A glutamate on a β-strand marked the binding site on TFB5, a subunit of the general transcription and DNA repair factor IIH, here from Eurotiomycetidae. Beside it lay a hydrophobic patch bordered by a lysine.

Target sequence: MPRAVRGVLIECDPSVKAIILKYDEERHDYIVEDLDDDRHLVIKESQLQNLKARLGKELDDKVMQPDESESE

Starting nanobody: QVQLVESVGGLVQPGDSLRLSCAASGPFSLIAIVAWFRQVPGKEREFVSHINRDGRTNYADSVEGRFTISRDSAKRTVYLQMNTLAPEDTAAYYCAADLLYIYADDTSSYFDSWGQGTLVTVSS

Both chains are numbered sequentially, without antibody conventions. The binder's third loop, CDR3, paired its backbone with that glutamate, target E11, and with target L9, while CDR1 and CDR2 made flanking contacts. All structures were modelled, and their binding effects were predicted rather than measured. Each candidate changed the baseline, the best binder so far, and only improvements were carried forward.

## Candidate 1: L100->I

Binder L100, in CDR3, rested against target I10, C12, K52 and L55. With L100->I, predicted binding stayed steady. Isoleucine retained only target I10 and K52, while binder Y103 gained contacts with target E11 and H40, perhaps compensating.

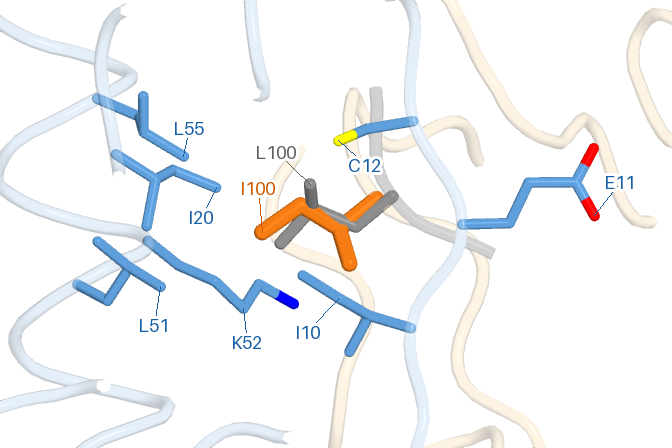
L100->I near target I10, C12, K52 and L55, with the old side chain gray, the new orange and the target blue. Throughout, dashed lines are the polar contacts of just the one model drawn; a bond that most other predictions lack is treated as absent in the text.

## Candidate 2: D106->V

D106->V replaced a CDR3 aspartate that had no lasting target contact. Predicted binding improved, and this became the baseline.

Valine made no lasting contact either. Elsewhere, binder Y103 gained a hydrogen bond and packing with target H40, and binder Q1 met target D60, although some contacts with target L48 and K52 disappeared. The benefit was probably indirect, perhaps through loop conformation.

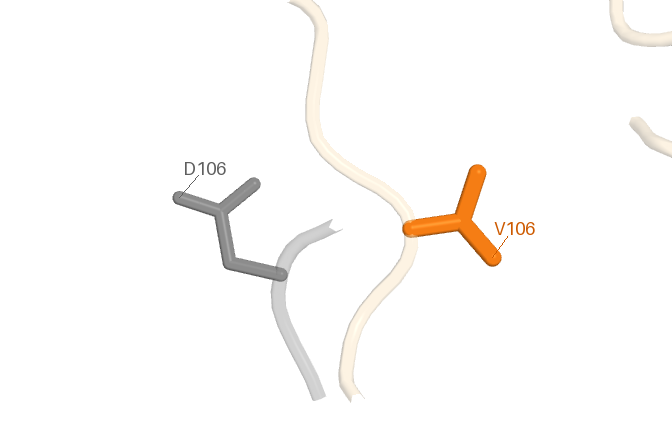
D106->V, with the old binder laid onto the new pose and no target residue nearby.

## Candidate 3: Y103->I

Binder Y103, in CDR3, lay against target L9, I10, E11 and H40, hydrogen bonding to the last two. After Y103->I, the modelled interface was plausibly less stable. Isoleucine preserved the backbone bond to target L9 but lost both side-chain hydrogen bonds and the packing on I10 and H40, which may have mattered in this baseline.

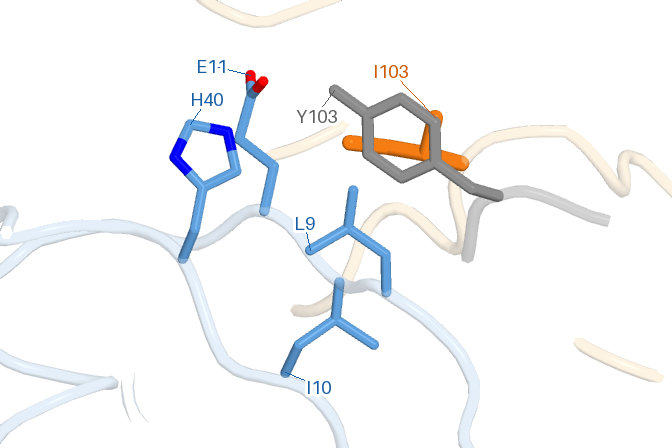
Y103->I beside target L9, I10, E11 and H40.

## Candidate 4: A104->G

Binder A104, in CDR3, had no regular target partner. A104->G appeared inconsequential for predicted binding. Glycine also stayed clear, and although binder L30 lost touch with target L59, the methyl group seemed dispensable.

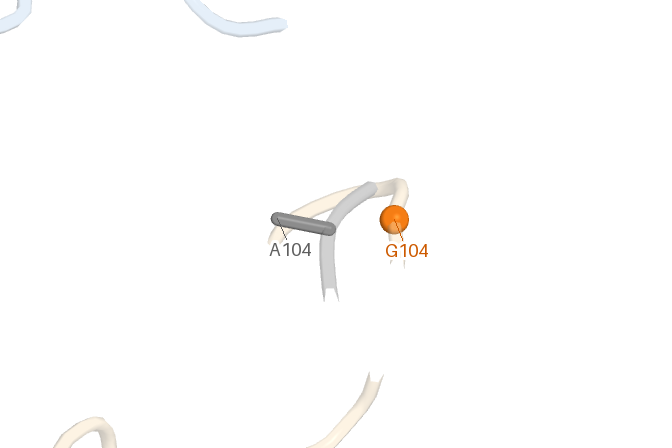
A104->G, with no target residue close enough to draw.

## Candidate 5: D112->L

Binder D112, in CDR3, now only grazed target K52. Introducing D112->L left predicted binding steady. Leucine and binder D98 both packed against that lysine, apparently adding too little to matter.

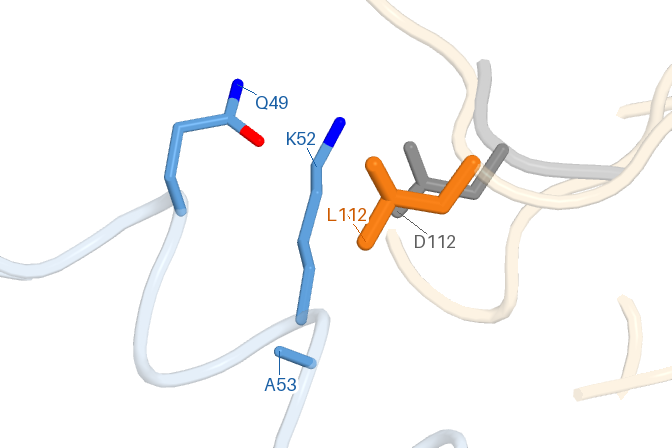
D112->L near target Q49, K52 and A53.

## Candidate 6: Y101->I and D112->N

In CDR3, binder Y101 lay against target E11 and bonded to its backbone, while binder D112 brushed target K52. With Y101->I and D112->N, predicted binding deteriorated.

Isoleucine kept the E11 contacts, and asparagine skimmed target K52 and A53. However, binder R53 lost its salt bridge to target D13, and binder Y103 left target H40. These losses may explain the decline, but neither substitution could be singled out.

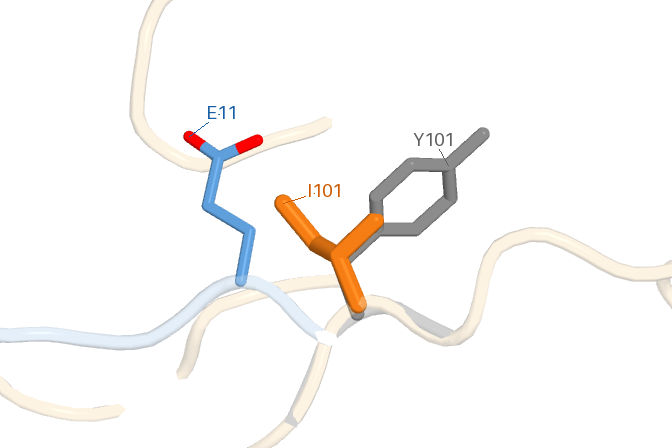
Y101->I beside target E11.

## Candidate 7: S29->N

Binder S29, in CDR1, lightly touched target D13 and E70. After S29->N, the modelled interface was plausibly as stable as before. Asparagine merely grazed D13, suggesting a peripheral position, and binder Q1 stopped packing against target D60.

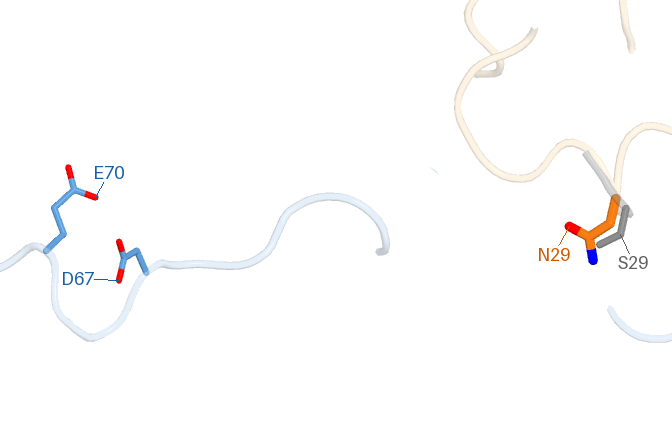
S29->N near target D67 and E70.

## Candidate 8: P27->V and I102->F

Binder P27, in CDR1, touched target V63, and binder I102, in CDR3, sat against target V8 and L48. Together, P27->V and I102->F appeared detrimental to predicted binding. Valine retained V63, while phenylalanine contacted target I10, L48 and K52. The ring may have fitted poorly, or removing proline may have loosened CDR1.

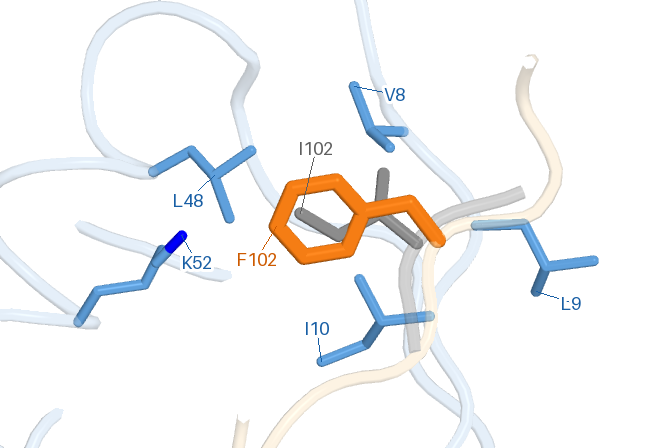
I102->F among target V8, I10, L48 and K52.

## Candidate 9: D54->Y and F111->Q

Binder D54, in CDR2, sat near the like charge of target E11, and binder F111, in CDR3, scarcely reached target K52. Introducing D54->Y and F111->Q gave far looser predicted binding.

Tyrosine packed against target E11 and R39, and glutamine remained marginal. Binder N52 gained a hydrogen bond to target E11, while binder Y110 lost its backbone bond to target K52. The contacts did not explain so large a decline.

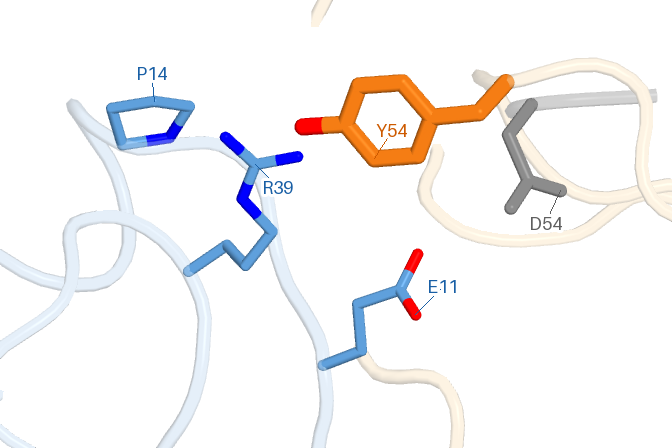
D54->Y near target E11, P14 and R39.

## Candidate 10: G26->D

G26->D added a charge at a CDR1 position with no persistent target contact. Predicted binding held steady against the baseline. Aspartate just brushed target V63 and probably remained mostly in water.

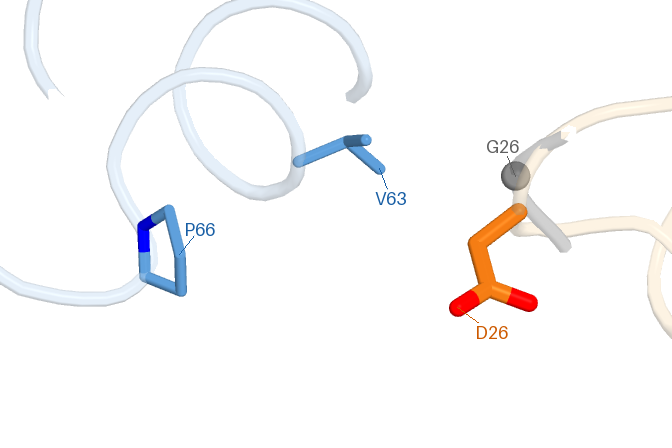
G26->D near target V63 and P66.

## Candidate 11: R53->Q and Y103->L

Binder R53, in CDR2, formed a salt bridge with target D13 but lay near positive target R39. Binder Y103 spanned target L9 to E11 and H40. After R53->Q and Y103->L, the modelled interface was plausibly as stable as before.

Glutamine hydrogen bonded to both D13 and R39. Leucine kept the packing along L9 to E11 but lost H40 and the side-chain hydrogen bonds, while binder D112 regained a salt bridge with target K52. Gains and losses may have cancelled.

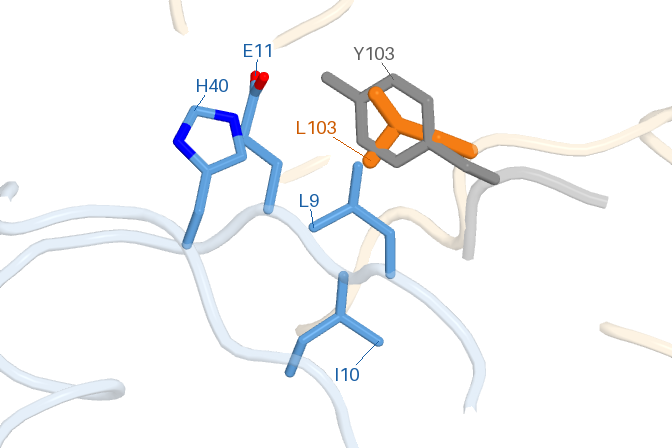
Y103->L beside target L9, I10, E11 and H40.

## Candidate 12: L100->N and Y101->N

Binder L100 nestled against target I10, C12 and L55, and binder Y101 paired with target E11. L100->N with Y101->N appeared severely detrimental to predicted binding. No reliable bound arrangement emerged, so new contacts could not be assigned. Small amides were probably poor replacements for two large packing side chains.

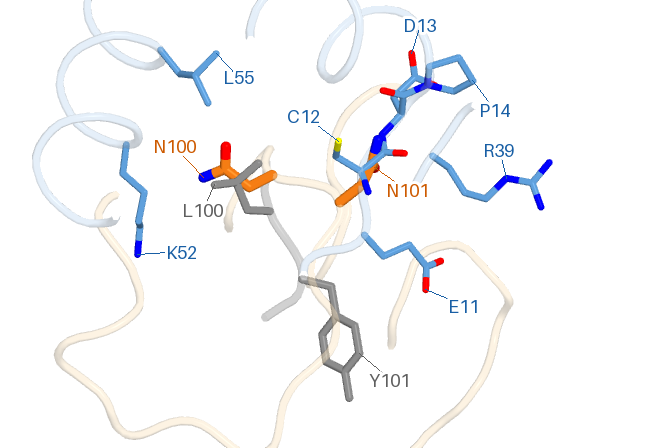
L100->N and Y101->N, laid onto the earlier pose, near target E11, C12, K52 and L55.

## Candidate 13: S29->F and Y103->V

Binder S29 skimmed target D13 and E70, while binder Y103 covered target L9 to E11 and H40. Introducing S29->F and Y103->V gave far looser predicted binding.

Phenylalanine found no stable partner, and valine lost H40 and the hydrogen bond to E11. The binder shifted, gaining CDR2 contacts but pulling its L30 off target D13 and V16. That displacement may have been the main cost.

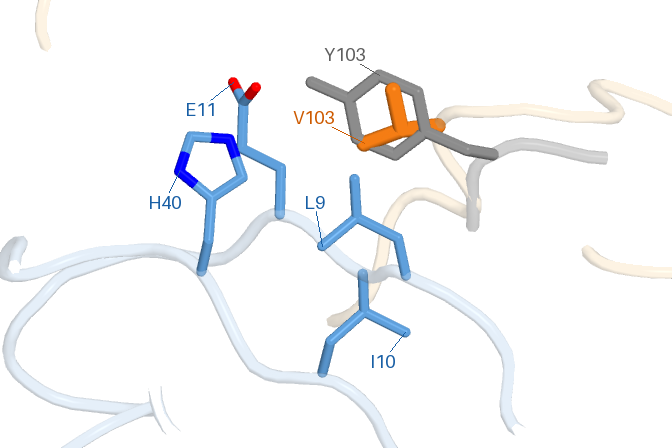
Y103->V beside target L9, I10, E11 and H40.

## Candidate 14: R56->K

Binder R56, in CDR2, formed a salt bridge with target E11. With R56->K, predicted binding deteriorated. Lysine made no lasting contact, and a new bridge from binder D54 to target R39 apparently failed to compensate. Arginine's reach and broad guanidinium group probably mattered beyond its charge.

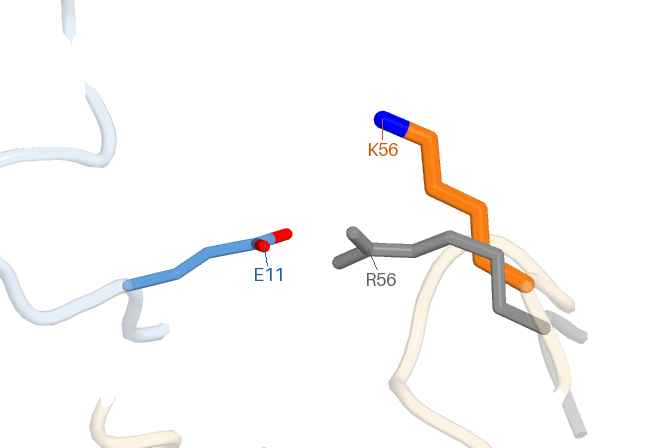
R56->K near target E11.

## Candidate 15: L99->T and Y103->W

In CDR3, binder L99 leaned on target L59, and binder Y103 on target L9 to E11 and H40. After L99->T and Y103->W, the modelled interface was plausibly far less stable. Threonine still touched L59, but tryptophan retained only L9. An oversized ring, reduced hydrophobicity at position 99, or both could have been responsible.

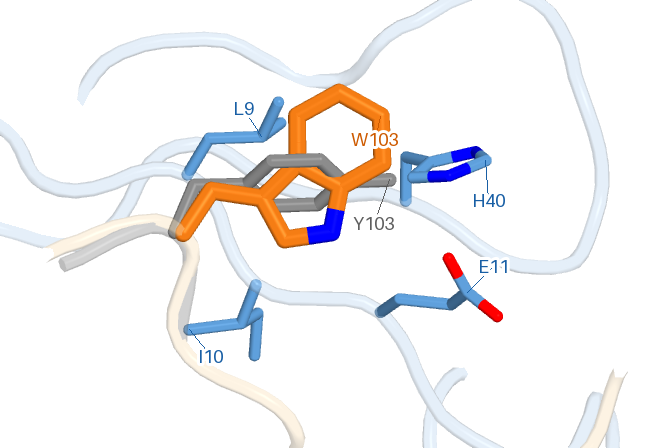
Y103->W beside target L9, I10, E11 and H40.

## Candidate 16: P27->L and R53->Q

Binder P27 rested on target V63, while binder R53 bridged to target D13 near target R39. P27->L with R53->Q appeared beneficial to predicted binding, and both joined D106->V in the baseline.

Leucine kept the V63 contact, glutamine hydrogen bonded to D13 and R39, and binder L100 regained target K52. A neutral amide plausibly suited the oppositely charged pair by removing repulsion, although neither substitution was tested alone.

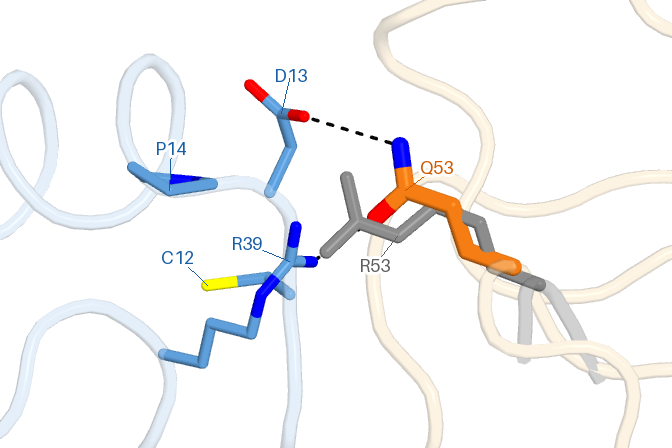
R53->Q near target C12, D13, P14 and R39.

## Candidate 17: Y103->V

Binder Y103 still engaged target L9 to E11 and H40. Introducing Y103->V alone left predicted binding steady. Valine kept just the backbone bond to L9 and packing on L9 and I10. Tyrosine's extra contacts thus seemed dispensable here, suggesting that candidate 13 suffered from S29->F or from its different background.

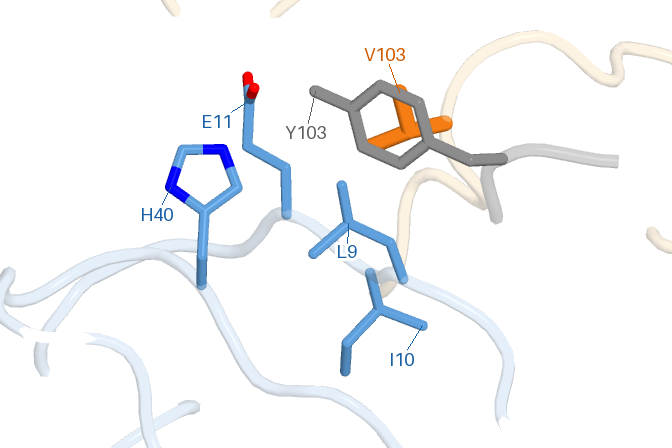
Y103->V near target L9, I10, E11 and H40.

## Candidate 18: L100->F and I102->E

Binder L100 contacted target I10, C12, K52 and L55, and binder I102 touched target L48. With L100->F and I102->E, predicted binding deteriorated.

Phenylalanine reached further, to target I20, L48 and L51, and glutamate formed a salt bridge with target K52. Yet binder Y103 lost its backbone bond to target L9 and its packing on I10. Disturbed strand pairing probably outweighed the gains.

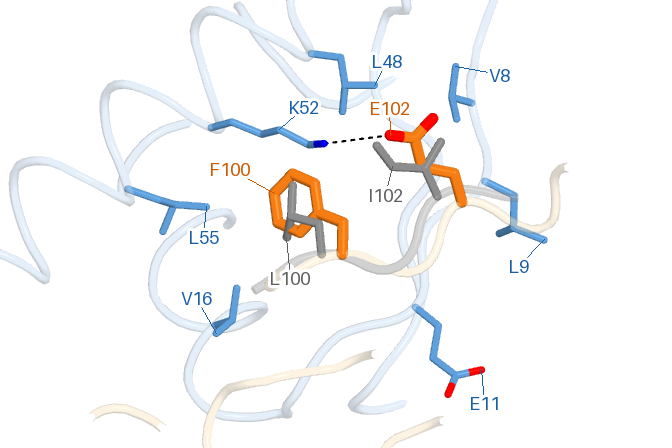
L100->F and I102->E among target V8, L9, L48, K52 and L55.

## What the target wanted

Candidate 16, carrying P27->L, R53->Q and D106->V, was the best overall. It was predicted to bind far better than the start, with a confidently modelled interface.

Final sequence: QVQLVESVGGLVQPGDSLRLSCAASGLFSLIAIVAWFRQVPGKEREFVSHINQDGRTNYADSVEGRFTISRDSAKRTVYLQMNTLAPEDTAAYYCAADLLYIYADVTSSYFDSWGQGTLVTVSS

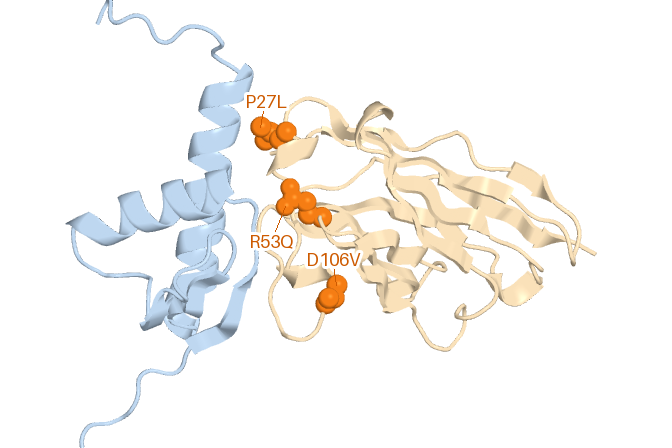
The final complex, with the target pale blue, the binder pale orange and the substituted side chains as orange spheres.

The predictions favored a CDR3 whose backbone at positions 101 and 103 paired with target E11 and L9. Around it, aliphatic binder residues L99, L100 and I102 covered the patch including target I10, L48, L55 and L59. Tyrosine served at 101 and 103, although valine sufficed at 103 in the final background.

At the rim, the favored binder offered R56 to target E11, D98 to target K52, and neutral Q53 to target D13 and R39. Its L27 and L30 met target V63 and V16, while its V106 seemed to help without direct contact.

The predictions argued against lysine at binder position 56, small polar residues at 100 and 101 together, and combinations placing larger rings at 29, 54, 100, 102 or 103. Extra contacts were not rewarded when strand pairing or the binder's placement was disturbed.